Tuning a helical minibinder against ribosomal protein bS6

The starting design was a 91-residue minibinder with its helix 2 lying across the target's β-sheet and helix 1 adding contacts alongside. The target was small ribosomal subunit protein bS6 from a Clostridiaceae bacterium. All structures and binding effects here were computed, not measured.

Target sequence: MTGPFSPGGGEKVARKYEVVYILNPALGEEAVNAIVERIQALIESSATIDQVDVWGRRRLAYEIDDQKEGFYVLVNFSAEGEFPKELERVLRITEGVLRYMVIRTDD

Starting binder: MTKKEKLKLLQKLLRVIHRKIFRKMSPKAKQIYIDLRFEIKDYLEKPISDKKFEAIIKSFEEMYEDIKKNPKNLDPKLEKRFEEVIKIAKQ

The two are predicted to dock like this:
């Protein structure tokens, strides 16, 4: 437990992040939208969304699971603590996510 | 330098690009950037053919040419780093 004289610079630092995740469009529009809604709700529950860019269907640079296209979603958010690791964990286990990357954007 | 060493150098430059200018880049350049981040990450962990490596370099050059269209986003130090890294990667 930190006492009343906590060092002035270390507490509750929000940092800026961007997540890029790519969904399998072969799941169908309803399933894709459900995943987008679920991931956005997760981020909203534990972080502050700064911007959402749904790019939609784009050609992949190379095939993933025999898919030539992916459904791209970019979310910029501000978060404290370990939430980015939790987001990565959820994306890793979410059926239909082909690729994901969480990038820190503020340094 | 080996291809993997060159990929690591490109990856380092991509992180600098993201911190400094990504939000100001065109949609075209942003798409190339994202695809390069994923592709380089993959090929750091598996063998890469000469053909695929050359395609990565060409994508990098395409991104750079697009970024240069708005030179306000490209300070001289970052510009030098772009050019040095691309030159090294093509050797």
């Amino acid at each position: 437990m930190t006492g009343p004289f906590s060092p002035g610079g270390g507490e509750k630092v929000a940092r800026k992040y961007e997540v890029v995740y790519i969904l399998n469009p072969a799941l169908g529009e309803e399933a894709v939208n459900a995943i987008v809604e679920r991931i956005q709700a997760l981020i909203e529950s534990s972080a502050t969304i700064d911007q959402v860019d749904v790019w939609g269907r784009r050609r992949l640079a190379y095939e993933i699971d025999d898919q030539k296209e992916g459904f791209y979603v970019l979310v910029n958010f501000s978060a404290e603590g370990e939430f980015p690791k939790e987001l990565e964990r959820v994306l890793r286990i979410t059926e239909g996510v082909l690729r994901y990357m969480v990038i820190r954007t503020d340094d | 330098m080996t291809k993997k060493e060159k990929l690591k150098l490109l990856q380092k430059l991509l992180r600098v690009i993201h911190r400094k200018i990504f939000r100001k880049m065109s949609p075209k350049a942003k798409q190339i950037y994202i695809d390069l981040r994923f592709e380089i990450k993959d090929y750091l962990e598996k063998p890469i053919s000469d053909k695929k490596f050359e395609a990565i370099i060409k994508s990098f050059e395409e991104m750079y040419e697009d970024i240069k269209k708005n030179p306000k986003n490209l300070d001289p130090k970052l510009e030098k780093r772009f050019e040095e890294v691309i030159k090294i990667a093509k050797q």

On helix 2, Ile34 rested against target Val20, Trp55 and Leu74, while Phe38 covered target Val20, Ile22, Arg99, Tyr100 and Met101. Binder Asp35 hydrogen-bonded to target Tyr72, and binder Asp42 paired with target Arg99. From helix 1, His18 reached target Glu18 and Phe22 met target Leu74. Each variant was built on and compared with the best design so far, called the parent.

1. The Q31N/D42T mutations compromised predicted affinity. In the parent's helix 2, Gln31 had grazed target Trp55, Arg58, Arg59 and Tyr72, and Asp42 had formed the salt bridge. One mutation shortened an amide and the other removed a charge, but without a reliable model of the complex, neither could be blamed. The starting design remained the parent.

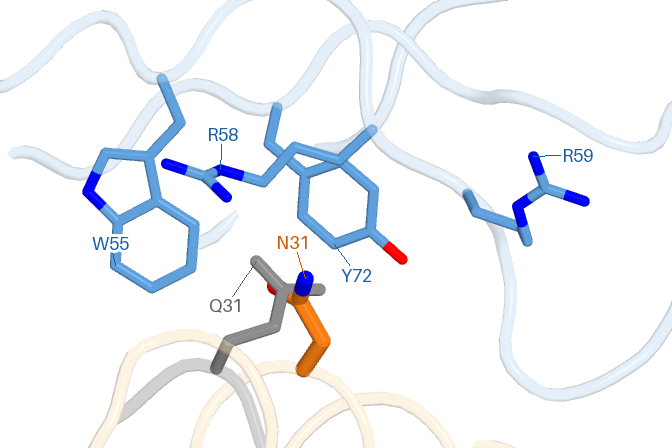
Q31N beside target Trp55, Arg58, Arg59 and Tyr72, with the old side chain gray, the new one orange and target residues blue. These views use one predicted model apiece and draw its polar contacts as dashes; the text follows the consensus of the predictions, so the two can differ.

2. The H18Y/R19K variant was predicted to bind more strongly than the parent. On helix 1, Tyr18 kept histidine's contacts with target Glu18 and Thr105, added packing against Glu18 and hydrogen-bonded to target Asn76. Lys19 only brushed target Asp107, where arginine had packed. Tyrosine's longer reach may have helped, though it was not tested alone. Both mutations were carried forward.

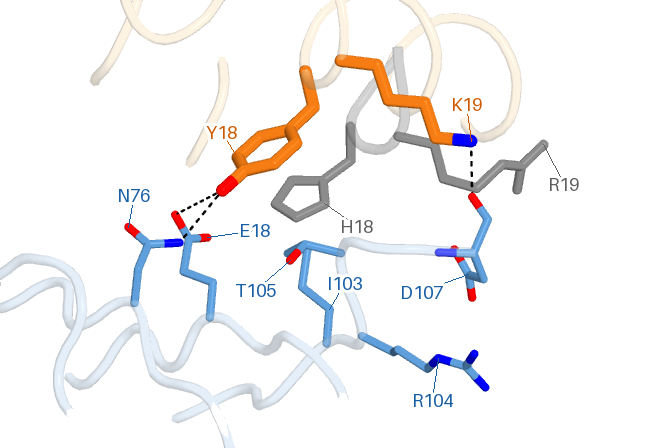
H18Y/R19K with target Glu18, Asn76, Thr105 and Asp107.

3. Relative to the parent, P27L/I32L/A55K/S59D greatly favored complex formation in the model. None of the old residues had made steady contact. On helix 2, Leu27 now lay against target Trp55 and Arg58, while Leu32 stayed unengaged. On helix 3, Lys55 hydrogen-bonded to the backbone of target Ala61, Asp59 hydrogen-bonded to target Tyr62, and both packed against that tyrosine. Binder Gln31 gained hydrogen bonds to target Arg58 and Tyr72, although binder Tyr18 lost its bond to target Asn76. The wider footprint probably explained the gain, and all four mutations were kept.

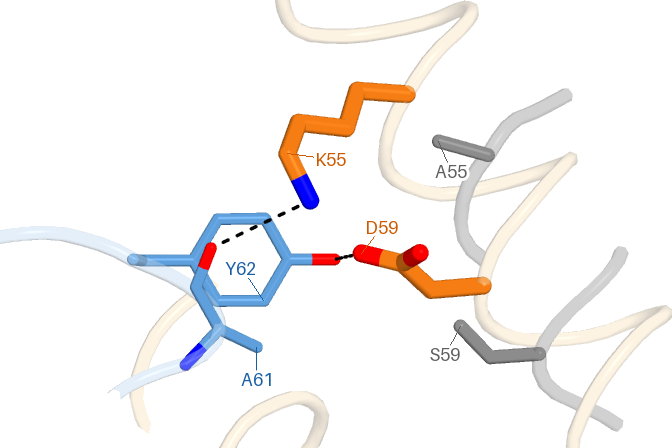
A55K/S59D with target Ala61 and Tyr62.

4. So here was the deal with L27F/K52R: predicted binding was far worse. Binder Phe27 met target Trp55 and Arg58 as leucine had, and Arg52 on helix 3 skimmed target Tyr62 as lysine had. Those contacts explained little, but binder Gln31 lost its bond to target Tyr72, and binder Leu36 and Lys55 slipped off Tyr62, suggesting an indirect disturbance.

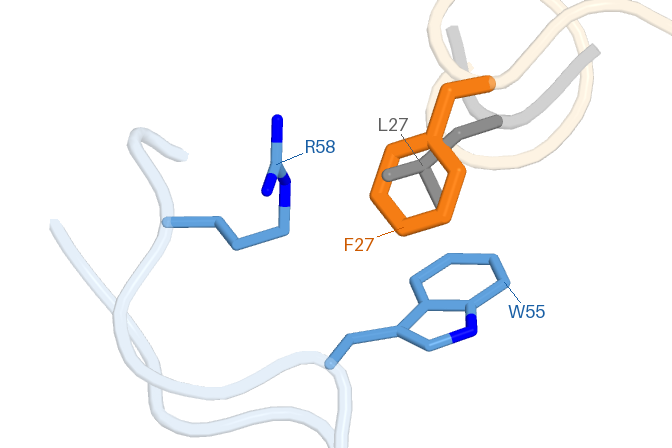
L27F with target Trp55 and Arg58.

5. The K19R/D59Y mutations sharply reduced computed affinity. Binder Arg19 lacked the hydrogen bond that lysine made to the backbone of target Asp107 in this parent. Binder Tyr59 leaned on target Ala61 and Tyr62 but gave up aspartate's hydrogen bond, and binder Lys55 lost its backbone bond too. Added bulk was apparently a poor trade for these polar links.

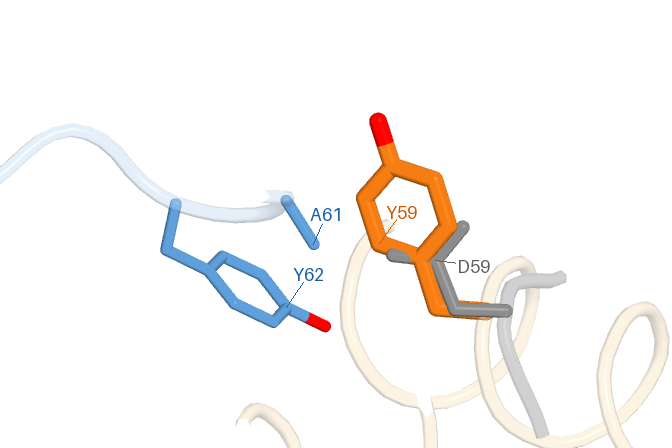
D59Y with target Ala61 and Tyr62.

6. The F22I/L27R/K30L/F38A variant was expected to bind far less strongly than the parent, and it could not be placed reliably. It removed the binder rings covering target Leu74 and the patch around target Met101, and replaced two residues lying on target Trp55. Lost hydrophobic burial was a plausible cause, with no single mutation isolated.

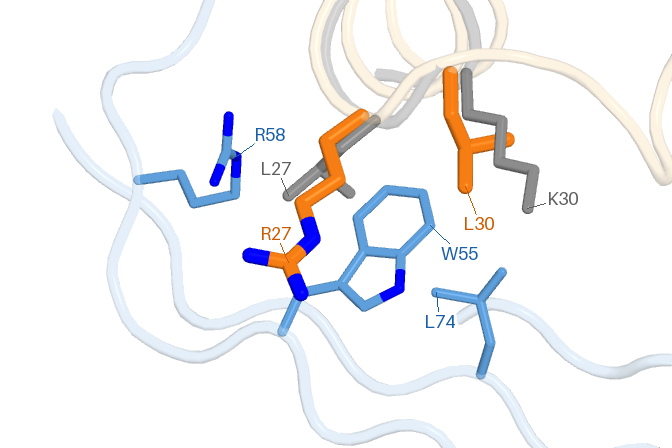
L27R/K30L laid onto the parent's pose, with target Trp55, Arg58 and Leu74.

7. Compared with the parent, F22N/E39F disfavored the modelled complex. The small, polar Asn22 on helix 1 left target Leu74, as did binder Ile34. Phe39 on helix 2 packed against target Tyr62 like the glutamate before it and added a backbone hydrogen bond. Uncovering the leucine may have outweighed both that bond and a new salt bridge from binder Lys30 to target Glu18.

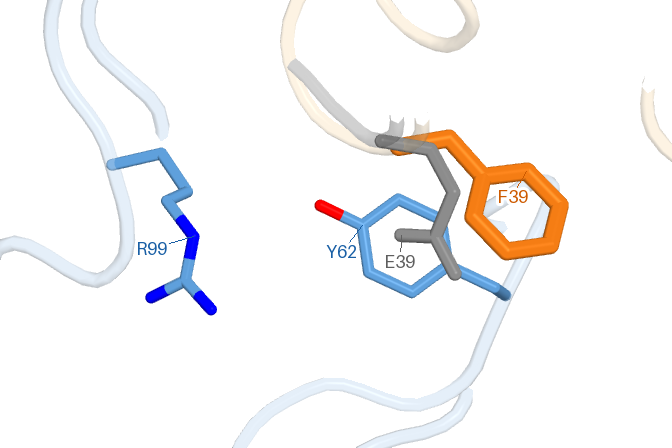
E39F with target Tyr62 and Arg99.

8. With L27E/I34L/K55F/D59S, the upshot was much worse predicted binding. Binder Glu27 traded leucine's packing for a salt bridge to target Arg58, and binder Leu34 touched target Tyr72 instead of Leu74. On helix 3, neither Phe55 nor Ser59 held steady contact. The new charge pair presumably could not repay the loosened grip on the target's Ala61–Tyr62 loop.

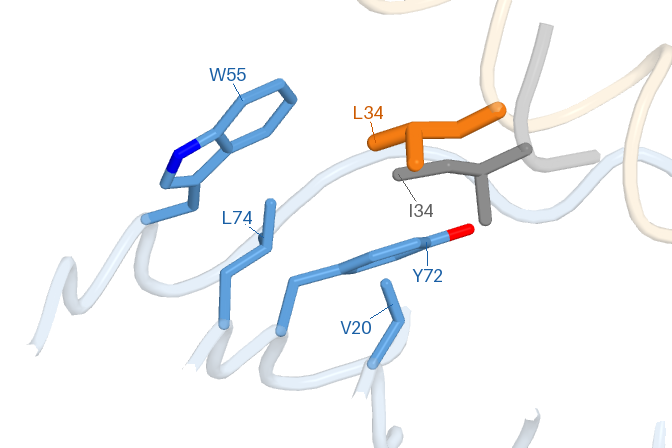
I34L with target Val20, Trp55, Tyr72 and Leu74.

9. The K19N/K55W mutations severely compromised modelled affinity. The two binder lysines had donated hydrogen bonds to the target backbone, at Asp107 and Ala61 respectively. Short asparagine and rigid tryptophan might struggle to copy a flexible amine, but no trustworthy structure emerged to check this.

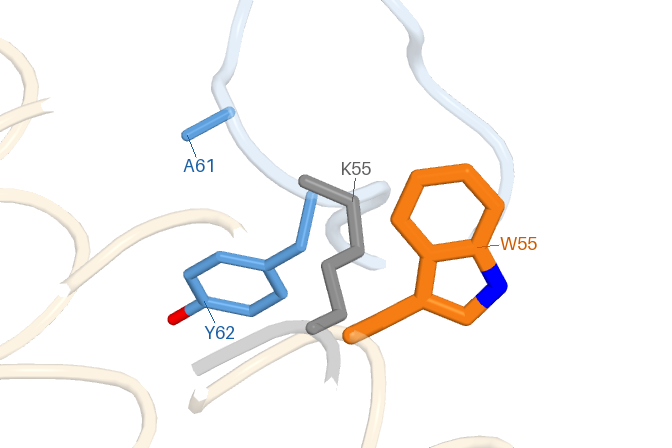
Binder K55W with target Ala61 and Tyr62.

10. It seemed from the prediction that Y18W/I56M bound far less strongly than the parent. Binder Trp18 touched target Glu18 but lacked tyrosine's hydrogen bond and its contacts with target Ile103 and Thr105. Met56 on helix 3 lost isoleucine's hold on target Tyr62. The binder also shifted and its Gln31 lost the bond to target Arg58, so the damage probably spread beyond both sites.

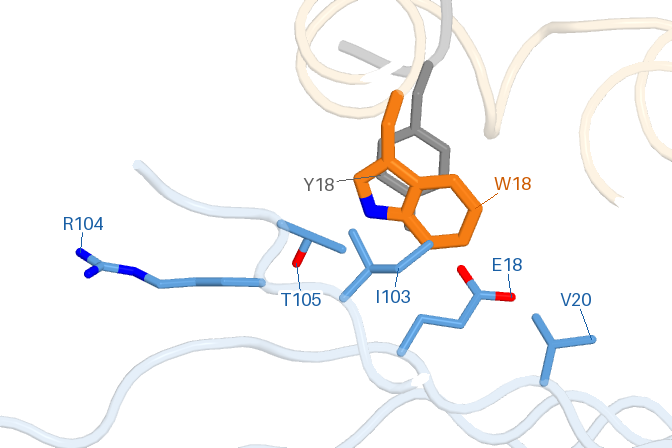
Y18W with target Glu18, Val20, Ile103 and Thr105.

11. Relative to the parent, K28D/R37M was predicted to favor complex formation. On helix 2, Lys28 had lacked a steady partner, whereas Asp28 formed a salt bridge with target Arg58. Binder Met37 kept arginine's packing against target Met101, now without a charge. Either better charge matching or a more nonpolar contact could have helped, and both mutations joined the parent.

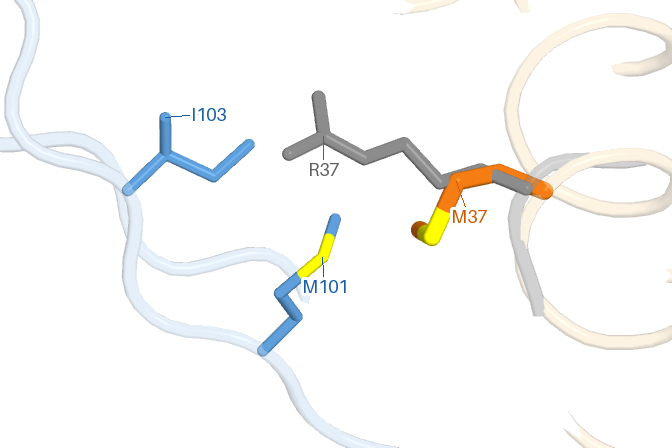
R37M with target Met101 and Ile103.

12. Here was the story with K41A/D42K: computed binding was about the same. Position 41 on helix 2 made no steady contact either way. Binder Lys42 replaced the salt bridge to target Arg99 with a nearby like charge, which suggested that the bridge contributed little, perhaps because water screened it. Neither mutation was adopted.

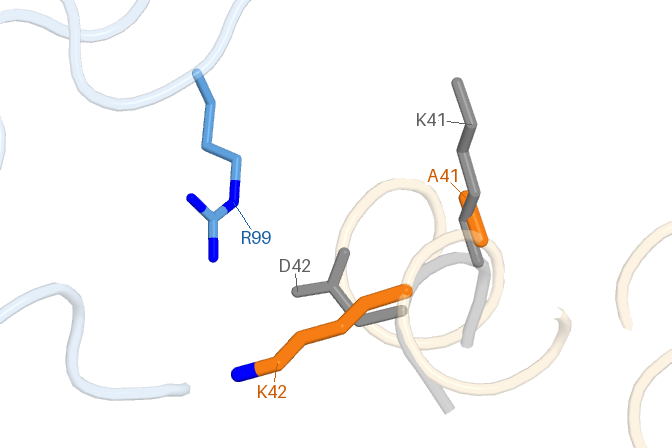
K41A/D42K with target Arg99.

13. The K30Y/I34Q/I56H/D59E mutations cut predicted affinity heavily and yielded no dependable binding geometry. In the parent, Lys30 and Ile34 had covered target Trp55, while Ile56 and Asp59 had held target Tyr62. Making both isoleucines polar may have weakened the sheet and loop contacts together.

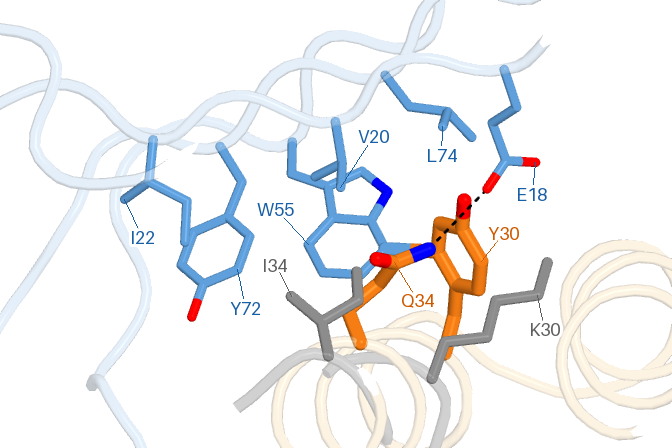
K30Y/I34Q with target Glu18, Val20, Trp55 and Leu74.

14. The I34Q/E39D variant was modelled as binding less strongly than the parent. Binder Gln34 stayed on target Val20 and Trp55 and hydrogen-bonded to target Glu18, but left Leu74. The binder's shorter Asp39 hardly reached target Tyr62, and its Asp35 let go of target Ala61. New polar contacts apparently did not make up for the lost packing.

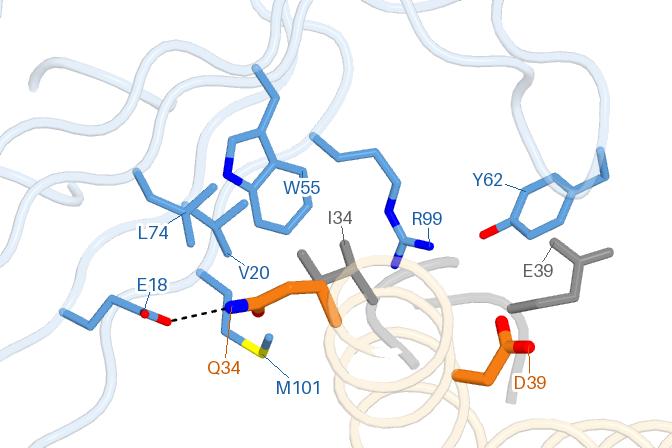
I34Q/E39D with target Glu18, Val20, Trp55, Tyr62 and Leu74.

15. Against the parent, D28G/L32F strongly disfavored the computed complex. Binder Gly28 gave up the salt bridge to target Arg58, and binder Phe32 lost leucine's faint touch on target Ala61. Binder Leu36, Lys55 and Ile56 also shed contacts with the Ala61–Tyr62 loop. Glycine, a poor helix former, may additionally have loosened helix 2.

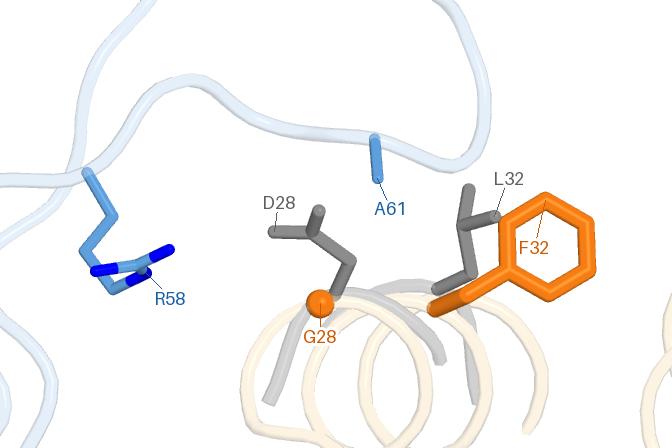
D28G/L32F with target Arg58 and Ala61.

16. So the deal with L27W/E39F was far worse expected binding. Binder Trp27 retained target Trp55 but lost Arg58, while binder Phe39 still met target Tyr62. On helix 3, Lys55 lost its backbone bond, and Ile56 and Asp59 stopped packing against Tyr62. The larger rings may have kept that helix from seating.

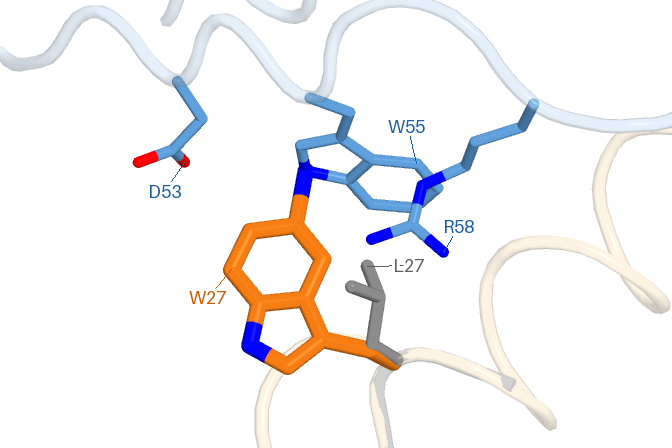
L27W with target Asp53, Trp55 and Arg58.

The best design overall was variant 11, carrying H18Y/R19K/P27L/K28D/I32L/R37M/A55K/S59D. It was predicted to bind far better than the start, with a confidently modelled interface.

Final binder: MTKKEKLKLLQKLLRVIYKKIFRKMSLDAKQLYIDLMFEIKDYLEKPISDKKFEKIIKDFEEMYEDIKKNPKNLDPKLEKRFEEVIKIAKQ

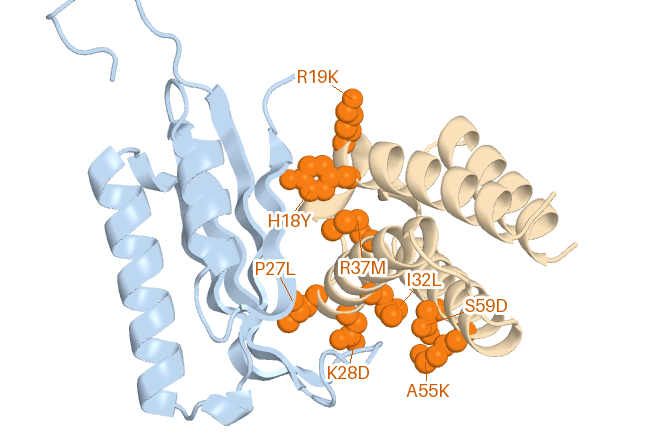
The final complex, with the target pale blue, the binder pale orange and side chains that differ from the start as orange spheres.

The predictions favored a hydrophobic center on the target's sheet, supplied by binder Phe22, Ile34, Met37 and Phe38. At target Trp55 and Arg58, they favored a medium aliphatic side chain at binder position 27 and an acid at 28. Hydrogen bonds surrounded this center, from binder Tyr18 to target Glu18 and from binder Gln31 and Asp35 to target Tyr72. The target's Ala61–Tyr62 loop was best held by a flexible donor (Lys55), a branched hydrophobe (Ile56) and a short acceptor (Asp59) on helix 3, supported by binder Leu36 and Glu39.

Since mutations always came in groups, these individual preferences were inferences. The computed results argued against aromatic rings at binder positions 27, 39, 55 and 59, tryptophan at 18, glycine at 28 and polar residues at 22 or 34, while positions 41 and 42 looked tolerant. The most common warning sign in variants with large predicted losses was a weakened hold on the Ala61–Tyr62 loop.